User: The target is a colicin immunity domain-containing protein from Arthrobacter bambusae.

Target sequence: MVEFWWSSWIGSVAPYGVLLRLFVDRRLTADEFELVFLRLYKLDPTEWPPDLFDVLDTLFGDVDAYCADDGIRGEVGGIDADQLHQSAATALSRLEKLAG

Starting nanobody, numbered sequentially along the chain: EVQLVESGGGLVEAGGSLRLSCVASGLTNKIRIMAWFRQVPGQEREFVSHINLRDDSTYYADSVKGRFTISRDNAKNAMYLQMNELKPDDTAVYYCAASIGGSYLYVSPSDYDFWGQGTQVTVSS

Predicted structure:
Amino acid sequence: MVEFWWSSWIGSVAPYGVLLRLFVDRRLTADEFELVFLRLYKLDPTEWPPDLFDVLDTLFGDVDAYCADDGIRGEVGGIDADQLHQSAATALSRLEKLAG
Amino acid sequence: EVQLVESGGGLVEAGGSLRLSCVASGLTNKIRIMAWFRQVPGQEREFVSHINLRDDSTYYADSVKGRFTISRDNAKNAMYLQMNELKPDDTAVYYCAASIGGSYLYVSPSDYDFWGQGTQVTVSS
Repeated sequence: MVEFWWSSWIGSVAPYGVLLRLFVDRRLTADEFELVFLRLYKLDPTEWPPDLFDVLDTLFGDVDAYCADDGIRGEVGGIDADQLHQSAATALSRLEKLAG
Repeated sequence: EVQLVESGGGLVEAGGSLRLSCVASGLTNKIRIMAWFRQVPGQEREFVSHINLRDDSTYYADSVKGRFTISRDNAKNAMYLQMNELKPDDTAVYYCAASIGGSYLYVSPSDYDFWGQGTQVTVSS
């Protein structure tokens, strides 16, 4: 899933939409979503318009805060898988509205 | 691509102060955390302090807490380290580092994506 088989689409939001739908529909675990999203976002050189950047950057902040380990989550101010799922659903809704 | 340039290092007497600066350029809007590390020859890079660029929260290594202050100026894409009550043990090359994110504690060099070339701080006794 971190393969860039559509790297010719630099500047497209479609990879984020696909990934979000898979996760929102429970077809990915939170750990799988985190892994793929982090790689996609960190490798993406696109300078997005401000409203689209805000959607992706806000979601990235929650992915960054996600902690699967219950034992340390509170100490690092992290969020659990259900909280990440809610954030992803919100991000997907925002992206769909921007796409029109 | 992000470039980081440190300045402000130098020679100072024990008990003195220095202020380090780090200016970021390039595609900087994705940077979430900036940090200072330091390194003495023959040792690994040691975490000094970091600042979260989204909420300005800060964190310090125990060895510098109360003496060093990290801050930033968003308009200048700059981060600063105010170093007070300097000790000979603070002698090191100080590195600016930046991370897009995707880690938990941000106290390890591997948590950071971009690095400056370093600036020497020497504290004489």

Model: All structures and binding effects here are computed predictions, not measurements.

User: The first trial puts I100V and G101D into the nanobody's CDR3. I100 rests against the target's Y41, K42 and F60, and G101 makes a backbone hydrogen bond to K42. What happens?

Model: The pair comes out behind in the prediction, so the starting design remains the incumbent, the best so far. No reliable pose emerges, and neither mutation can be blamed individually.

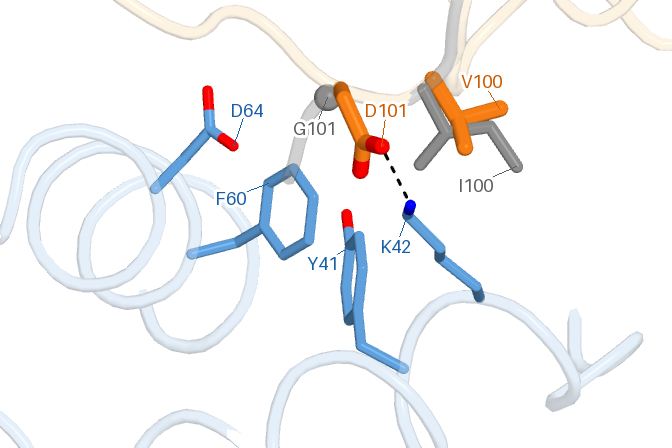
I100V and G101D near target Y41, K42 and F60, with old side chains gray, new ones orange and target residues blue. Each close-up shows one of several predicted models, with close polar atoms joined by dashes; the text goes by what most predictions agree on, which may be fewer bonds.

User: What about Y104W, also in CDR3? The tyrosine lies against target C67.

Model: The prediction puts it about level, and the incumbent stays. The tryptophan leans on target V76 instead, perhaps trading one hydrophobic contact for a comparable one.

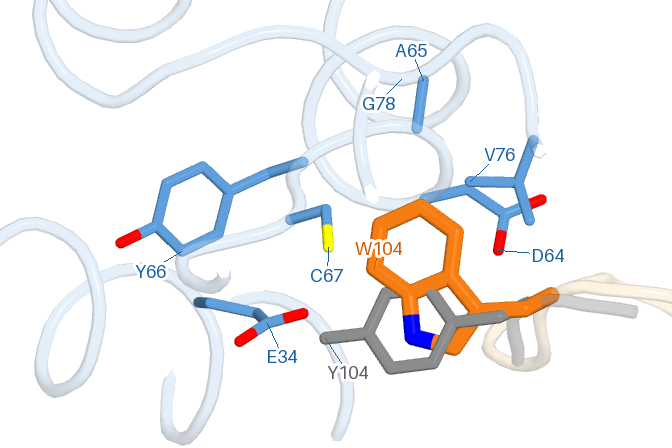
Y104W beside target C67 and V76.

User: Next are K30M and G101K. In CDR1, K30 hydrogen-bonds to the backbone of target Y41 and D44 and packs against Y41; G101 bonds to target K42.

Model: This variant falls behind, without a dependable pose. Methionine cannot donate lysine's side-chain hydrogen bonds, and a lysine at 101 might repel K42; either could matter.

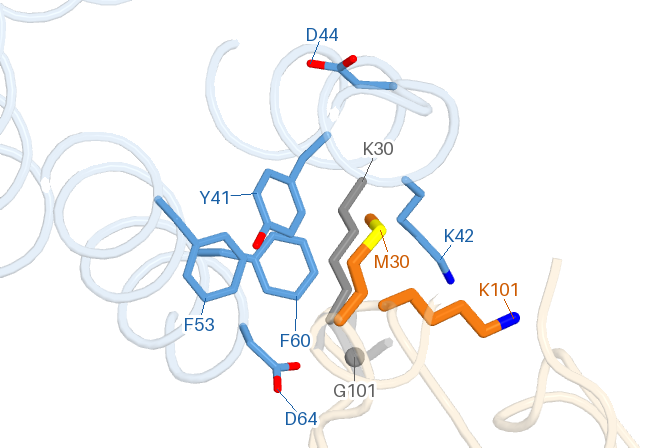
K30M and G101K, laid onto the earlier pose, near target Y41, K42 and D44.

User: And K30R, replacing that same lysine at target Y41 and D44?

Model: It comes out roughly even and is not kept. Arginine preserves those contacts and adds a hydrogen bond to the target's T46 backbone, while binder Y104 reaches target I72. However, binder I100 loses Y41 and F60, which may cancel the gains.

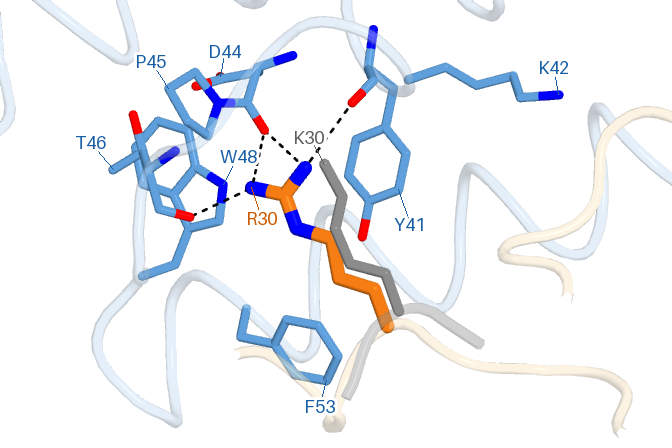
K30R with target Y41, D44 and T46.

User: How do R32Q and Y106N fare? R32, in CDR1, forms a salt bridge and hydrogen bond with target D57 and touches F60. Y106, in CDR3, hydrogen-bonds to target D64.

Model: They come out behind, and the binder's placement is uncertain. Glutamine lacks the charge for a salt bridge and asparagine has less reach than tyrosine, but their effects cannot be separated.

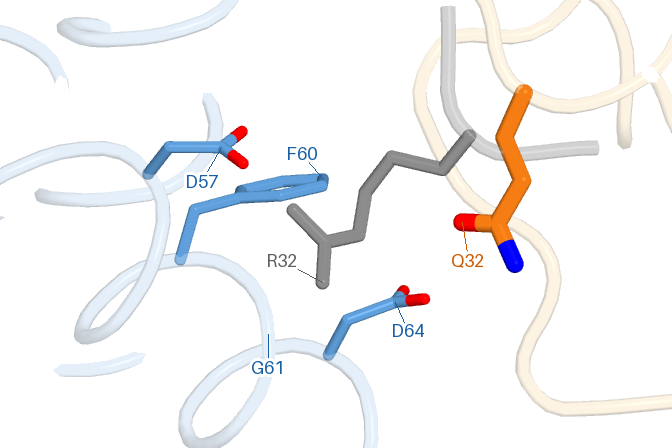
R32Q near target D57 and F60.

User: Suppose I100S accompanies Y104W. The old residues touch target Y41, K42 and F60, and target C67, respectively.

Model: The incumbent stays ahead, and the variant has no trustworthy pose. Since Y104W alone is neutral, suspicion falls on serine, probably too small and polar for that aromatic patch.

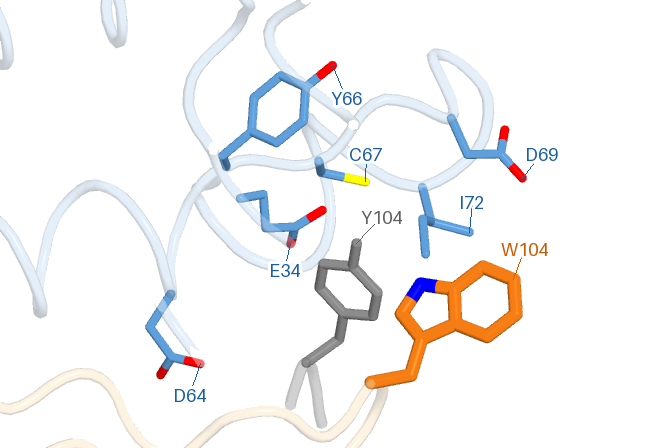
Y104W near target D64, Y66 and C67.

User: What does R32I do by itself, at the arginine contacting target D57 and F60?

Model: It trails in the prediction, with no convincing pose. Isoleucine is hydrophobic but cannot pair with D57, which suggests that R32's charge or reach matters.

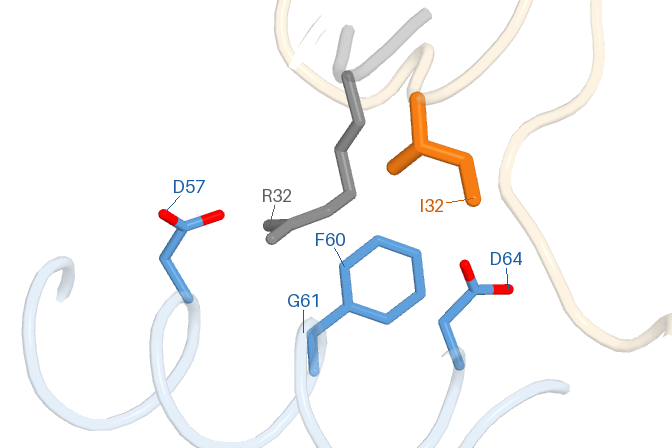
R32I near target D57 and F60.

User: Now I100F, at the isoleucine touching target Y41, K42 and F60?

Model: This comes out ahead in the prediction and becomes the incumbent. F100 packs only against K42, and binder L27 gains target P45. Meanwhile, binder S103 and Y106 lose their hydrogen bonds to target D64, and Y104 leaves C67. The ring may suit K42's hydrocarbon stem, but these contacts do not explain the gain.

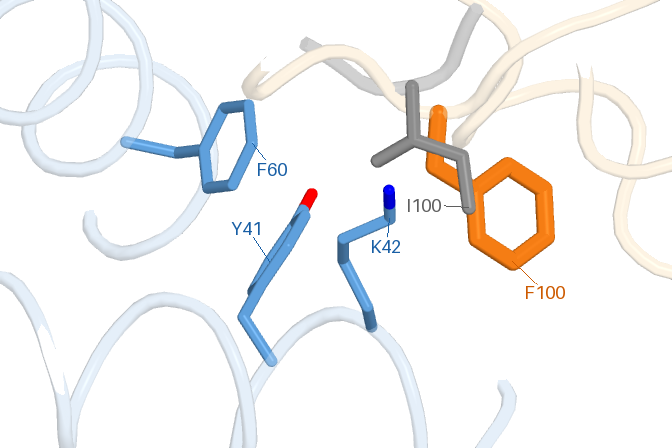
I100F with target Y41, K42 and F60.

User: With F100 in place, what about G101F? The glycine's backbone bonds to target K42.

Model: G101F lands behind the incumbent. The ring meets target L38, K42, F60 and D64, binder F100 reaches F60, and S103 bonds to D64 again. Yet the backbone bond to K42 disappears. The loop may need glycine's flexibility more than extra packing.

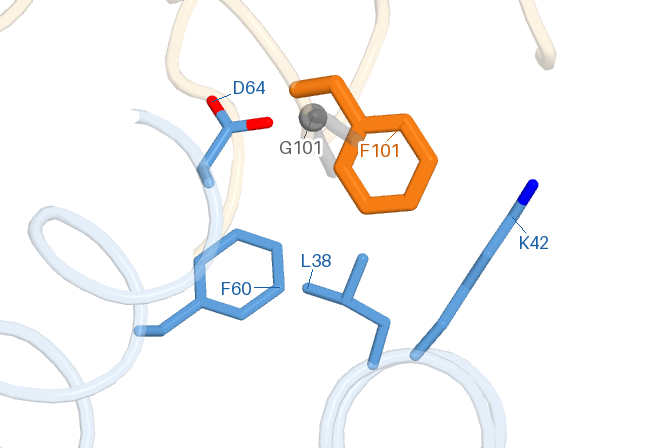
G101F among target L38, K42, F60 and D64.

User: And G26P in CDR1, where glycine only grazes target E47?

Model: The prediction places it behind and offers no reliable pose. So faint a contact explains little; proline may restrict the loop's shape.

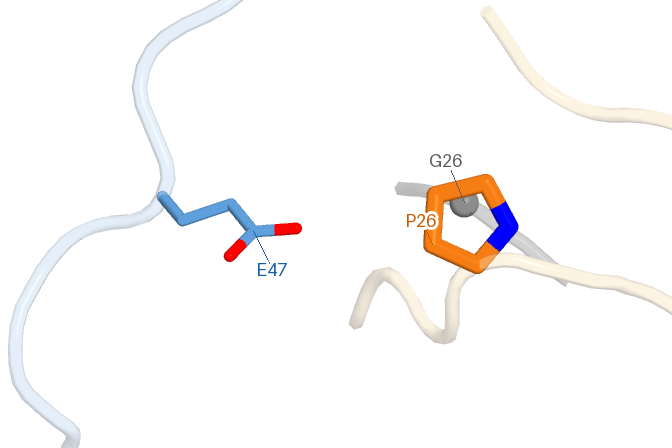
G26P, laid onto the earlier pose, near target E47.

User: The next trial combines R32W with F100I. R32 engages target D57 and F60, while F100 lies on K42.

Model: That combination comes out far behind, with its pose unresolved. It removes the charge facing D57 and undoes an earlier gain, so both mutations plausibly contribute.

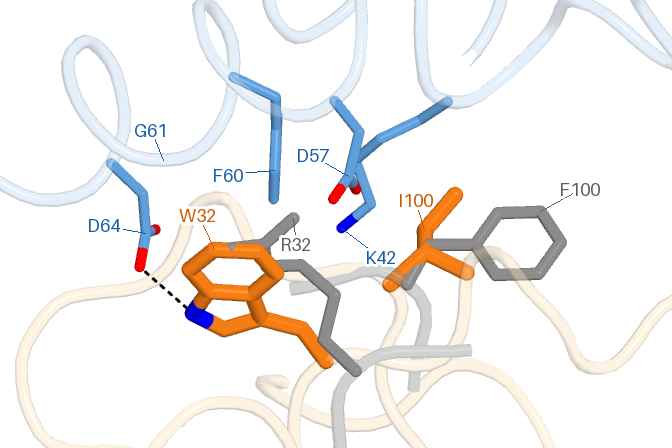
R32W and F100I near target K42, D57 and F60.

User: What if F100I comes with G102P? F100 touches target K42, and G102's backbone hydrogen-bonds to target D64.

Model: These also finish behind, lacking a credible pose. Proline has no backbone NH to donate to D64, a possible cost on top of losing the phenylalanine.

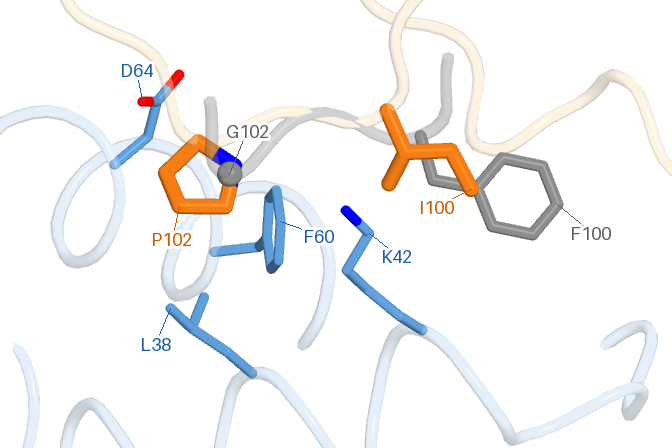
F100I and G102P near target K42, F60 and D64.

User: Consider Y104W with Y106R. In the incumbent, Y104 just brushes target V76, and Y106 is hardly in contact with D64.

Model: Together they come out ahead, and both carry forward. W104 hydrogen-bonds to the target's D64 backbone and packs against C67 and V76, while R106 forms a salt bridge with D64. Binder K30 gains target F53, F100 gains F60, and S103 regains its backbone bond to D64; R32 loses F60, and G101 its bond to K42. Firmer contact around the acidic D64 probably helps, though neither mutation is tested alone on this incumbent.

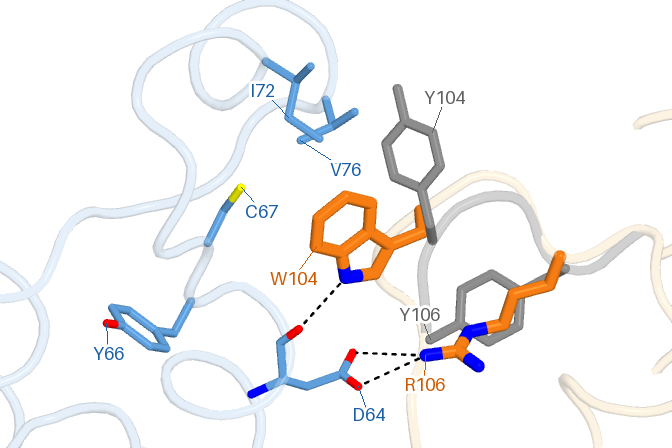
Y104W and Y106R near target D64, C67 and V76, with the old binder laid onto the new pose.

User: How does K30R do on this background? The lysine bonds to the backbone of target Y41 and D44 and touches Y41 and F53.

Model: Here it moves ahead in the prediction and joins the incumbent. Arginine again adds the target's T46 backbone, and it packs against Y41 and W48. Its broad guanidinium group suits a cluster of backbone carbonyls. This time binder position 100 gains Y41 instead of losing it, which may explain the different result.

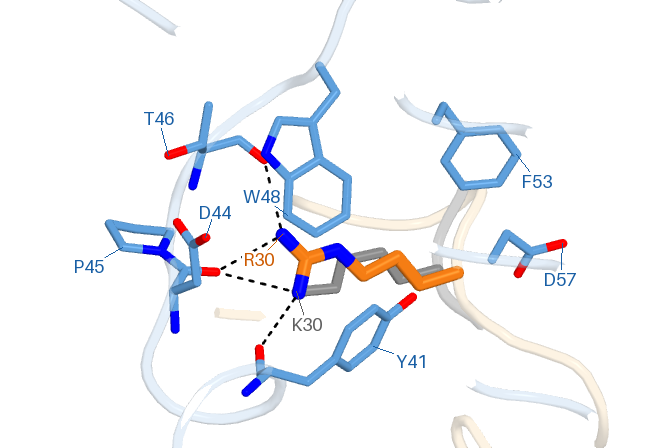
K30R with target Y41, D44, T46 and W48.

User: Then come G102D and S103Y. Both old residues make backbone hydrogen bonds to target D64; S103 also bonds to it through its side chain and touches D64 and A65.

Model: The pair comes out ahead and forms the new incumbent. Both backbone bonds survive. Y103 extends its packing to target G77 and G78 and bonds to G78's backbone, while binder W104 gains A65, G77 and G78. Those glycines leave backbone exposed for flat rings to cover, a likely benefit. D102 sits near the like-charged D64, so it may be merely tolerated, but neither mutation is isolated.

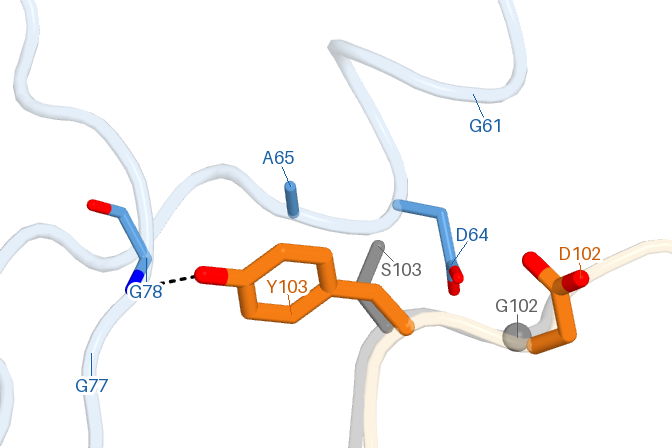
G102D and S103Y with target D64, A65, G77 and G78.

User: What about G101Q with Y103R? G101 lightly touches target F60 and D64. Y103 covers D64, A65, G77 and G78, hydrogen-bonding to D64 and G78.

Model: The prediction leaves this variant far behind. Q101 hydrogen-bonds to target K42 and D64 and touches F60, but R103 retains only D64. Binder W104 also loses A65, C67 and its bond to D64. The lost aromatic coverage probably outweighs the new bonds, though replacing G101 may hurt too.

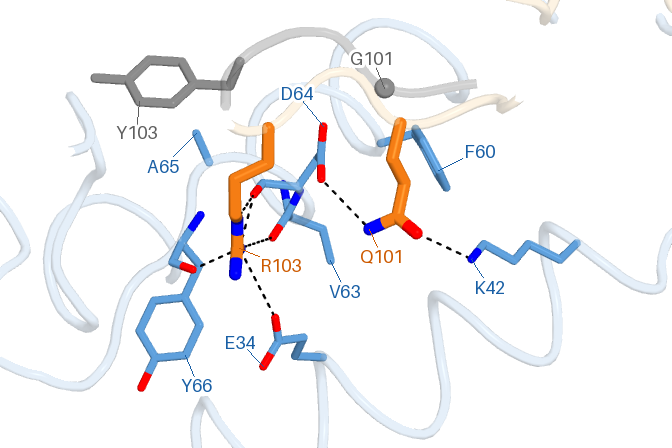
G101Q and Y103R near target K42, F60, D64 and A65.

User: And F100I with R106S? F100 packs against target Y41, K42 and F60, and R106 pairs with D64.

Model: The incumbent stays well ahead, with the variant far behind. I100 touches the same residues, but S106 finds no lasting partner. Binder L27 gains target E47, while W104 loses G77 and D113 stops packing against K42. Losing the D64 salt bridge is a likely cost, although the smaller residue at 100 may share responsibility.

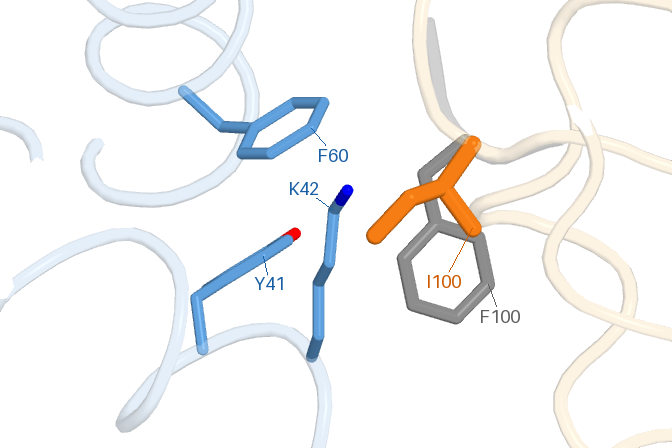
F100I with target Y41, K42 and F60.

User: Which design is best overall?

Model: The incumbent carrying K30R, I100F, G102D, S103Y, Y104W and Y106R comes out far ahead of the start, with a confidently predicted interface.

Its sequence: EVQLVESGGGLVEAGGSLRLSCVASGLTNRIRIMAWFRQVPGQEREFVSHINLRDDSTYYADSVKGRFTISRDNAKNAMYLQMNELKPDDTAVYYCAASFGDYWLRVSPSDYDFWGQGTQVTVSS

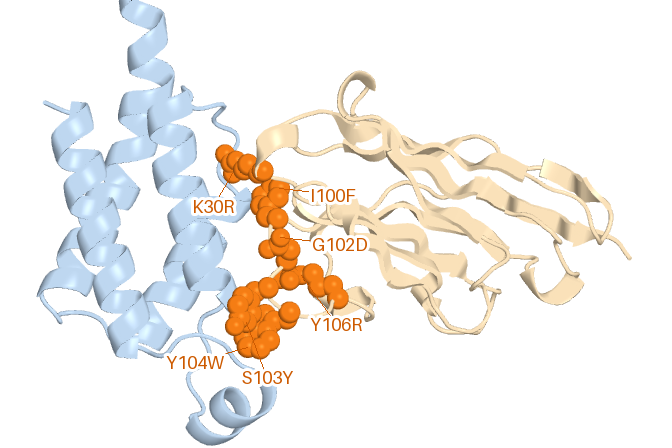
The final complex, with the target pale blue, the binder pale orange and changed side chains as orange spheres.

User: What does this target want from a binder?

Model: The predictions favor positive side chains facing its acidic helical residues: binder R32 and R54 at target D57, and R106 at D64. Binder D113 supplies the opposite charge for target K42. At binder position 30, they favor a long hydrogen-bond donor for the backbone of target Y41, D44 and T46, with arginine leading only once CDR3 has changed.

They also favor aromatic rings in CDR3: F100 against target Y41, K42 and F60, and Y103 and W104 across the surface formed by A65, C67, V76, G77 and G78. The binder's backbone at 102 and 103 should remain free to bond to target D64.

They disfavor replacing binder R32 with a neutral residue and putting proline at 26. Variants that shrink 100, replace G101, put proline at 102 or shorten 106 also trail, though most of that evidence comes from paired mutations.